Biochemist: The target is peptide methionine sulfoxide reductase MsrA from Entomoplasmatales.

Target sequence: MKEIILAAGCFWGTQAYFDRTTGIVKTEVGYANGNKDSITYQEVCKGNTNFVEVCKVIFDESKITFEKLLEDFFSIINPTLLNRQGNDIGTQYRTGIYYNGDDKSFFEEKVISKISQLEEKLSKKVYTEFLPLQKYVKAEEYHQKYLDKNPNGYCHIDITKAK

Starting minibinder: SRLERELREYQRLYDIAFDAQDFYQTLLNRIEAMSRRGEADEEIERRKEFYKEMFFGLHEIRQKAKKEINRLREELAALQ

Structure prediction before any mutation:
Amino acid sequence: MKEIILAAGCFWGTQAYFDRTTGIVKTEVGYANGNKDSITYQEVCKGNTNFVEVCKVIFDESKITFEKLLEDFFSIINPTLLNRQGNDIGTQYRTGIYYNGDDKSFFEEKVISKISQLEEKLSKKVYTEFLPLQKYVKAEEYHQKYLDKNPNGYCHIDITKAK
Amino acid sequence: SRLERELREYQRLYDIAFDAQDFYQTLLNRIEAMSRRGEADEEIERRKEFYKEMFFGLHEIRQKAKKEINRLREELAALQ
């Protein structure tokens, strides 16, 4: 089992997508790499805490490769946008891939190679971060599995494309 | 200008919805704390569901306002 923390914009859609992806064992939404030990959703929305909305993803390497997971991740974002996905504008909606320190060597070459390929293909800078996870705060329980609980809720991601 | 007035109107709507969301976030946090202390009953669960409906309904309003704000800012920038 491996864990990776993904920022693809609004974490409601990110979680719904990866919950429907084969090989994903568990997901949880939260806020990452900000400047406080505790935080609320509305505080993050103010945009002055450096927290990013993320989905923590635990995957079974025997059922999904990290390369496939990366393809899925980049398929649901526009990686050339800075601090924005769709109509969600703010530093909390930046894109990123965050790793636990012990796992850096497993992820690093694959992520850097994918970003380089995308920059060449798109002829644009990719703003998606690749950084260590330094701080993680679980989001409030009413945010967990939001689109499962509210199927008609807002989602900028087409969750029906998850495989 | 008309565009600037419309932008201010949507910004006000966004701010009102944000502040109302903050109120319901406070209510949700308090009622969830009651549940963790074992104080929950059917009435508390009913109120929790109502607060969630209000919080997420206000989120939809905020997102719609933000979409219009973004559009109007782009139109104003194009007039320079």
């Amino acid at each position: 089992m491996k864990e990776i923390i993904l920022a693809a914009g609004c974490f409601w859609g990110t979680q719904a997508y990866f919950d429907r992806t084969t090989g994903i064992v568990k997901t949880e939404v939260g806020y990452a790499n900000g400047n406080k030990d505790s935080i609320t959703y509305q505080e993050v929305c103010k945009g002055n805490t450096n927290f990013v909305e993320v989905c923590k993803v635990i995957f079974d390497e025997s059922k999904i490769t990290f390369e496939k997971l990366l393809e899925d991740f980049f398929s649901i974002i526009n990686p050339t946008l800075l601090n924005r996905q769709g109509n969600d504008i703010g530093t909390q909606y930046r894109t990123g891939i965050y790793y636990n320190g012990d796992d850096k060597s497993f992820f690093e070459e694959k992520v850097i190679s994918k970003i380089s390929q995308l920059e060449e293909k798109l002829s644009k800078k990719v703003y998606t971060e690749f950084l260590p996870l330094q701080k993680y705060v679980k989001a409030e329980e009413y945010h967990q599995k939001y689109l499962d609980k509210n199927p008609n809720g807002y989602c900028h991601i087409d969750i029906t494309k998850a495989k | 200008s008309r565009l600037e007035r419309e932008l201010r109107e949507y910004q006000r709507l966004y701010d009102i919805a944000f502040d109302a969301q903050d109120f319901y976030q406070t209510l949700l946090n308090r009622i969830e704390a009651m549940s963790r202390r074992g104080e929950a009953d059917e009435e508390i669960e009913r109120r929790k569901e109502f607060y969630k409906e209000m919080f997420f309904g206000l989120h939809e309003i905020r997102q719609k306002a933000k979409k219009e704000i973004n559009r109007l800012r782009e139109e104003l920038a194009a007039l320079q």

Structural biologist: All structures and effects on binding here are computed, from a model's assessment of the interface, rather than measured.

Biochemist: The first trial is Q25N+K67H. Neither binder residue has a known partner, since the starting design cannot be placed reliably on the target. Is the pair likely to harm binding?

Structural biologist: Yes, it is predicted to be harmful. The placement stays uncertain, so contacts offer no explanation.

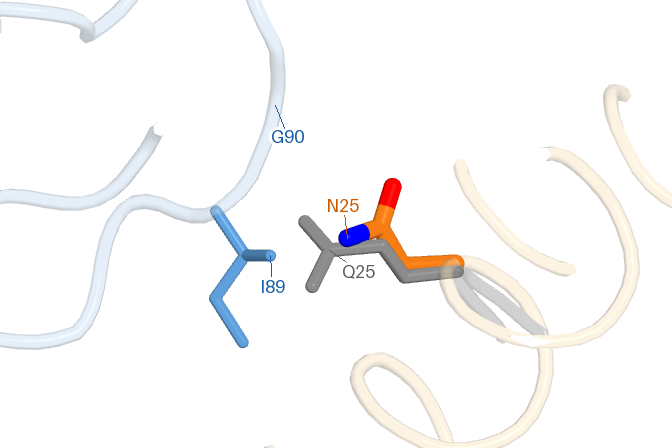
Q25N near target I89 and G90, with the old side chain gray, the new one orange and target residues blue. Only one of the repeated predictions is pictured each time, with dashes for its possible hydrogen bonds; only those that persist from model to model count as bonds in the text.

Biochemist: H59W+Q63Y changes two helix 2 residues, also without established contacts. Which way does predicted binding move?

Structural biologist: Sharply upward, and this becomes the baseline. W59 nestles against target W12, Y41 and Y154 and hydrogen-bonds to Y41, while Y63 rests against Y154. Larger rings probably anchor the binder on this aromatic patch, though the replacements share the credit.

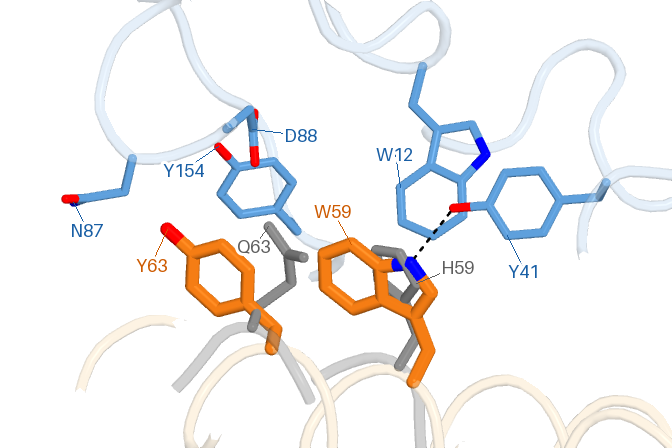
H59W+Q63Y with target W12, Y41, N87, D88 and Y154.

Biochemist: In helix 1, F18 touches target Q42, C45 and K46, and its backbone hydrogen-bonds to Q42. K67 touches target N87. Will F18Q+K67H engage the target more strongly?

Structural biologist: No, far less strongly, the model predicts, and the binding position becomes uncertain. Losing the ring's nonpolar surface may matter, but so may shortening the lysine.

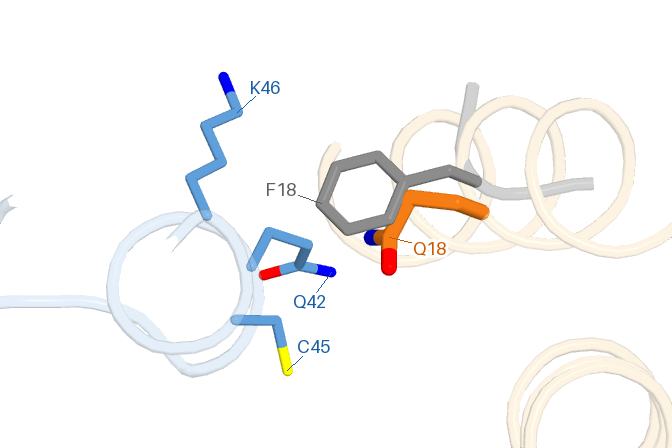
F18Q with target Q42, C45 and K46.

Biochemist: F55 lies against target Y41, Q42 and Y142, and F56 against target W12, Y142, H143 and Y146. Up, down or flat after F55I+F56L?

Structural biologist: Steeply down in the prediction, with no dependable placement. Both replacements are hydrophobic, so this surface seems to need the size or flatness of a ring at one or both positions.

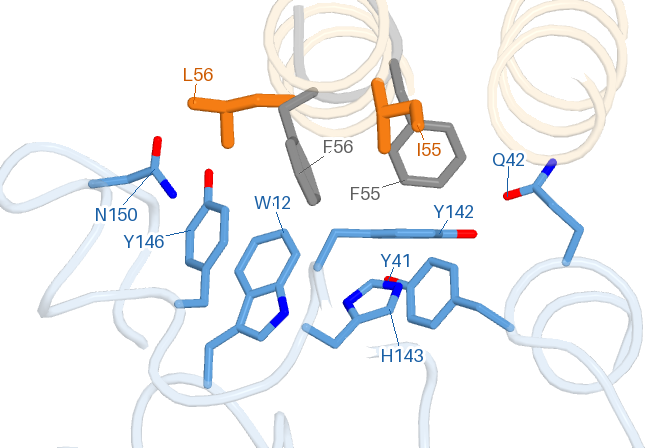
F55I+F56L with target W12, Y41, Q42, Y142, H143 and Y146.

Biochemist: D22 hydrogen-bonds to target Q42, and W59 occupies the aromatic patch. Does D22E+W59F improve complementarity?

Structural biologist: No, predicted binding worsens greatly and the arrangement is unresolved. Phenylalanine is smaller and lacks the indole NH to bond with target Y41, although the longer acid at 22 could also be responsible.

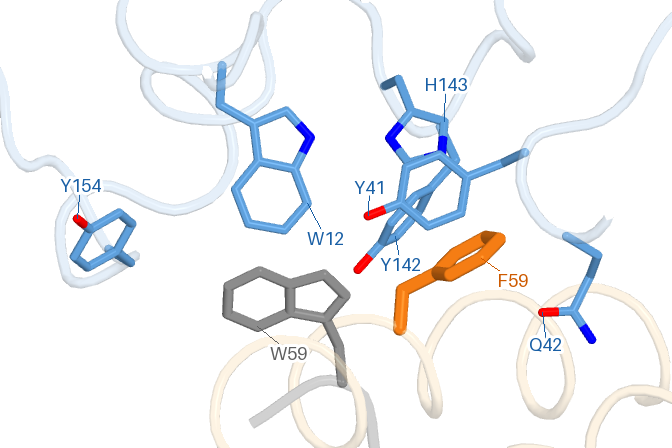
W59F with target W12, Y41 and Y154.

Biochemist: E74, in helix 2, forms a salt bridge with target R84. Is E74S likely to hurt?

Structural biologist: Yes, the predicted loss is large. S74 finds no steady partner, and binder K67 loses target N87. Short, uncharged serine presumably cannot secure this end of the helix.

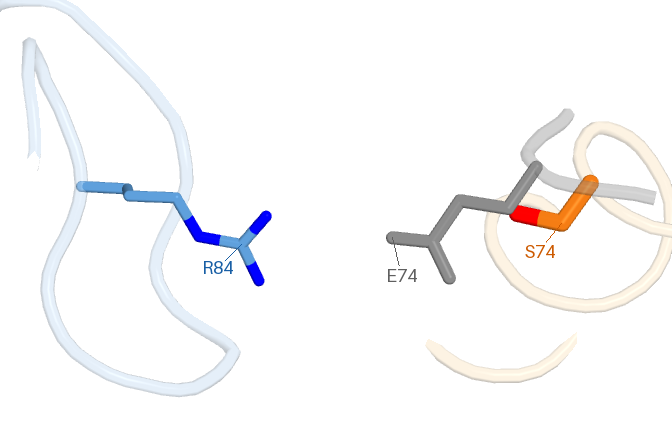
E74S with target R84.

Biochemist: Q25 hydrogen-bonds to target T40 and the Q42 backbone, while N70 touches target I89. What direction does Q25N+N70A take?

Structural biologist: Computed binding falls a long way, and the binder has no clear position. Both side chains get shorter, so either may fail to reach its partners.

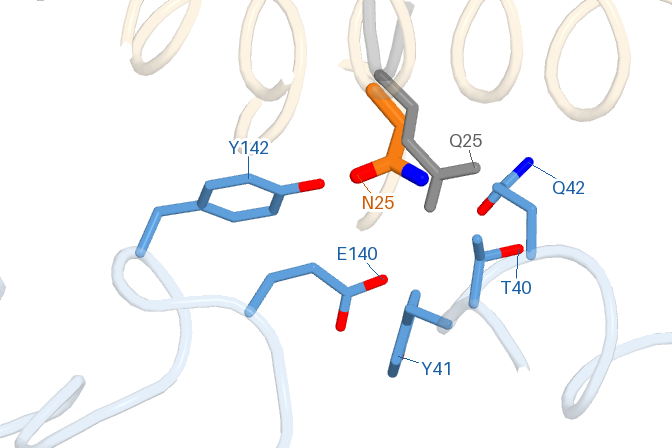
Q25N with target T40, Y41 and Q42.

Biochemist: Q21 sits against target Q42. Will Q21R give a stronger hold?

Structural biologist: No, a much weaker one is predicted, without a trustworthy pose. Arginine's bulk or positive charge may fit poorly where several binder residues gather around Q42.

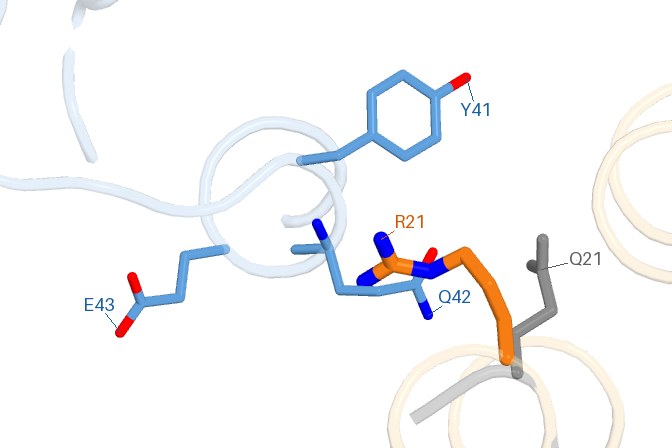
Q21R with target Y41, Q42 and E43.

Biochemist: F55Y adds a hydroxyl to the ring touching target Y41, Q42 and Y142. Up, down or flat?

Structural biologist: Up, by prediction, making this the baseline. Y55 lies against target Y142 and H143 and hydrogen-bonds to H143, which plausibly explains the gain. Binder Q21 gains a hydrogen bond to target Q42 as D22 and R62 lose theirs, and F56 loses touch with H143.

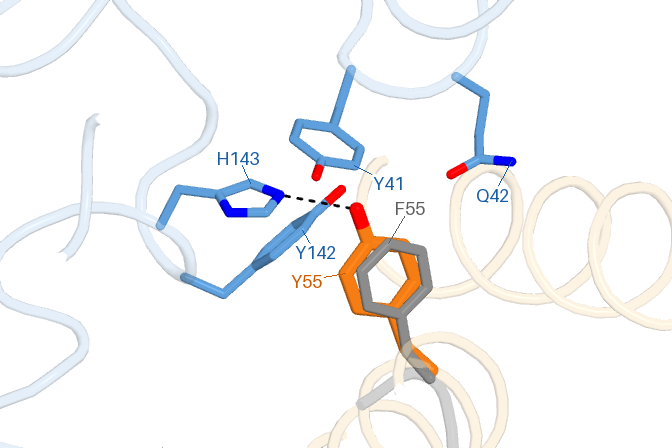
F55Y with target Y41, Q42, Y142 and H143.

Biochemist: Q21 now bonds to target Q42, whereas R36, in helix 1, has no lasting target contact. Does Q21E+R36E improve the fit?

Structural biologist: No, modelled binding is far worse and the placement is unreliable. The pair makes the binder more negative, but the contacts cannot show which replacement matters.

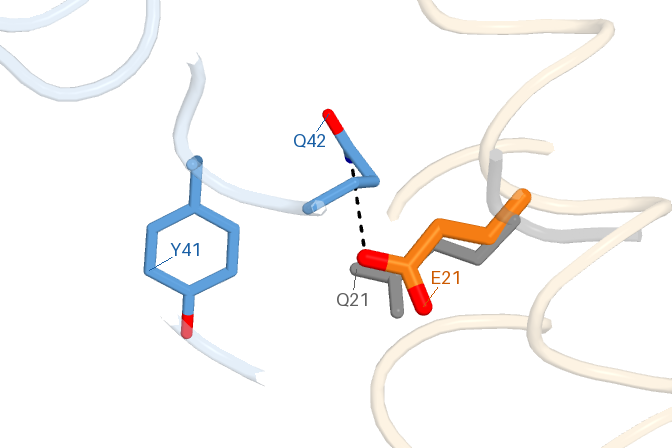
Q21E with target Y41 and Q42.

Biochemist: Y55 meets target Y142 and H143, and F56 meets target W12, Y142 and Y146. Is Y55M+F56K likely to be harmful?

Structural biologist: Yes, severely, in the prediction, which no longer settles on a pose. Both rings and the H143 hydrogen bond go, and lysine probably pays a price for burying its charge.

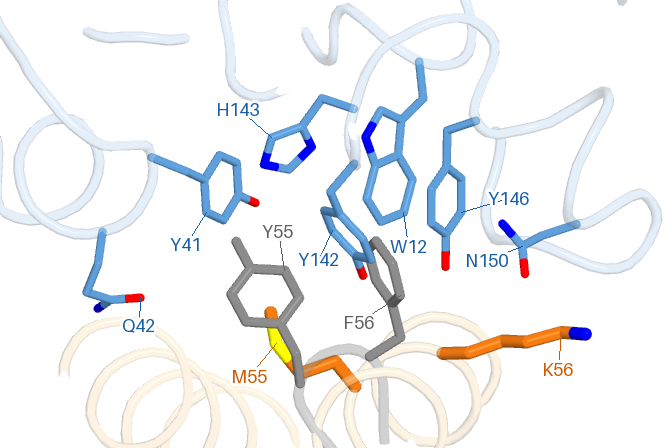
Y55M+F56K with target W12, Y142, H143 and Y146.

Biochemist: Q25 hydrogen-bonds to target T40 and the backbone of Y41 and Q42, and Y55 to target H143. Which way with Q25E+Y55K?

Structural biologist: Strongly downward for predicted binding, with the docking in doubt. Glutamate cannot donate hydrogen bonds as glutamine does, and lysine has no ring. Either could account for it.

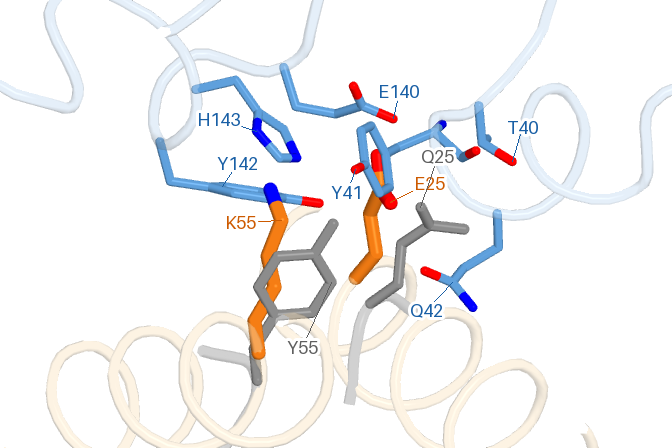
Q25E+Y55K with target T40, Y41, Q42, Y142 and H143.

Biochemist: E45, in helix 2, makes no steady contact with the target. Will E45L strengthen engagement?

Structural biologist: No, it is expected to be far weaker. L45 has no steady contact either, yet the binder shifts: N70 loses target N87 and I89, and E74 loses its bridge to R84. Those losses may explain the drop, but the cause of the shift is unclear.

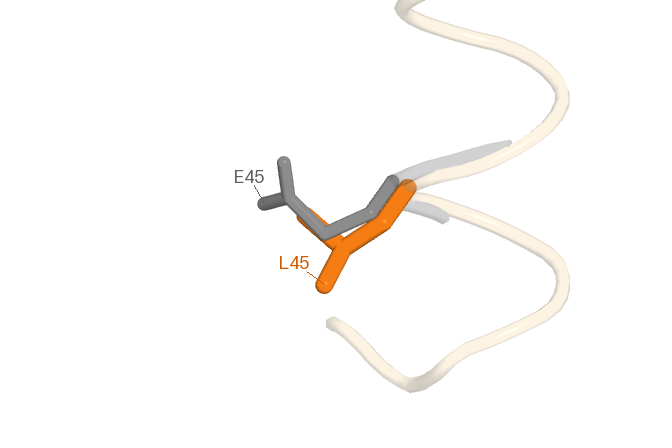
E45L, with no target residue close enough to draw.

Biochemist: Nearby binder residue E42 also lacks a regular partner. Up, down or flat for E42A?

Structural biologist: Predicted binding is about flat, so the baseline stays. A42 also stays clear of the target, and alanine generally suits a helix.

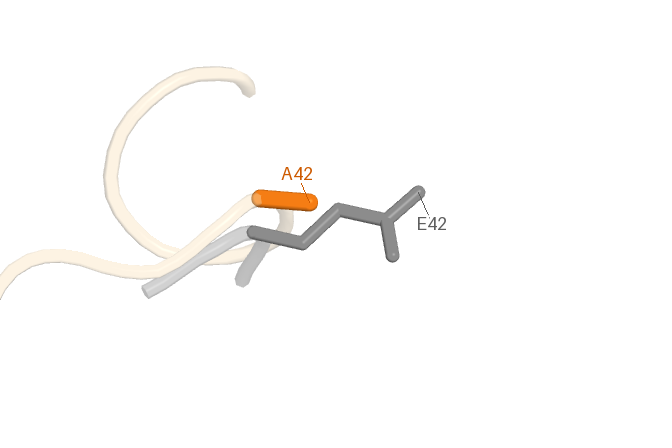
E42A, with no target residue close enough to draw.

Biochemist: K48, on the same helix, has no persistent target contact. Does K48Y improve complementarity?

Structural biologist: Yes, predicted binding improves, and this is the new baseline. Y48 leans on target Y142, while binder E32 now touches E141 and hydrogen-bonds to the backbone of E141 and Y142. The ring seems to extend the interface and help seat helix 1.

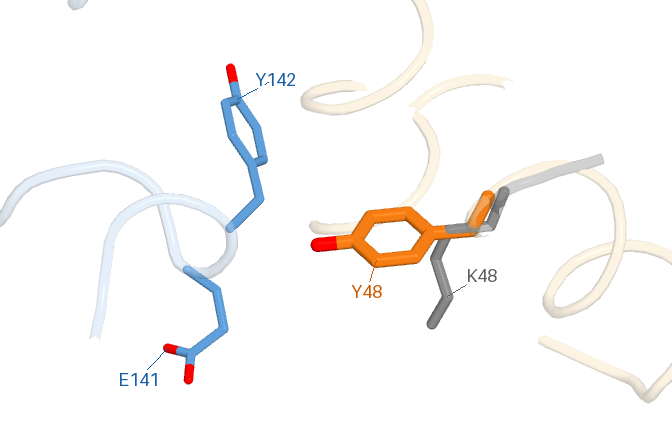
K48Y with target E141 and Y142.

Biochemist: Q21 still touches and hydrogen-bonds to target Q42. Is Q21E alone likely to do harm?

Structural biologist: No, it is predicted to be roughly neutral, and Q21 stays. E21 keeps both interactions, and binder Y55 gains a bond to Q42, while F18 loses its backbone bond there and Q25 no longer presses against T40. This points toward R36E, or the combination, in the earlier Q21E+R36E drop, although the baseline has since changed.

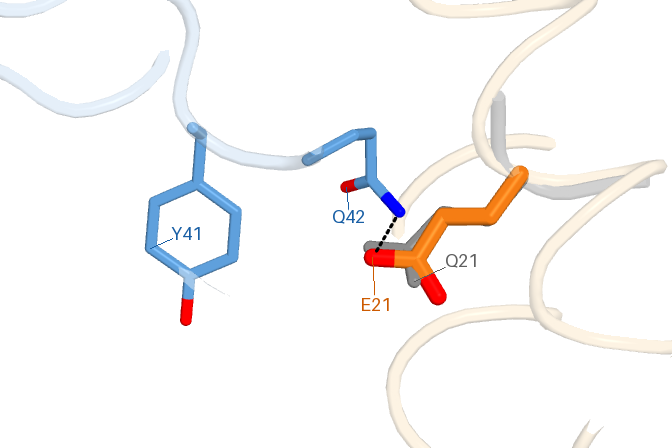
Q21E with target Y41 and Q42.

Biochemist: Which design is best overall?

Structural biologist: The one carrying K48Y+F55Y+H59W+Q63Y, which has a confidently modelled interface and far better predicted binding than the start.

Final sequence: SRLERELREYQRLYDIAFDAQDFYQTLLNRIEAMSRRGEADEEIERRYEFYKEMYFGLWEIRYKAKKEINRLREELAALQ

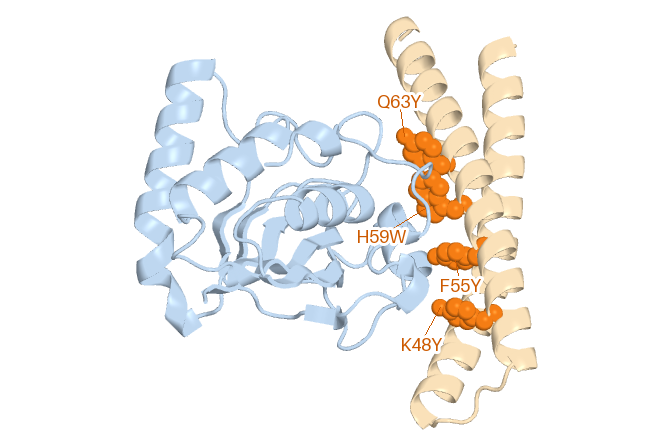
The final complex, with the target pale blue, the binder pale orange and side chains that differ from the start as orange spheres.

Biochemist: What does this target want from a binder?

Structural biologist: The predictions favor an aromatic face on helix 2. Binder W59 and Y63 cover the patch of target W12, Y41 and Y154. F56 sits among target W12, Y142, H143 and Y146, Y55 offers a hydroxyl to H143, and Y48 adds a ring against Y142. Further along, an acid at 74 pairs with target R84.

On helix 1, they favor F18 against target Q42 and K46, glutamine or glutamate at 21 beside Q42, and hydrogen bonds from Q25 and E32 to the target backbone.

They disfavor arginine at 21, serine at 74 and leucine at 45, even though that position makes no steady contact. Shrinking or removing the interface rings and altering Q25 also look risky, although those replacements come only in pairs, so their individual costs are unknown.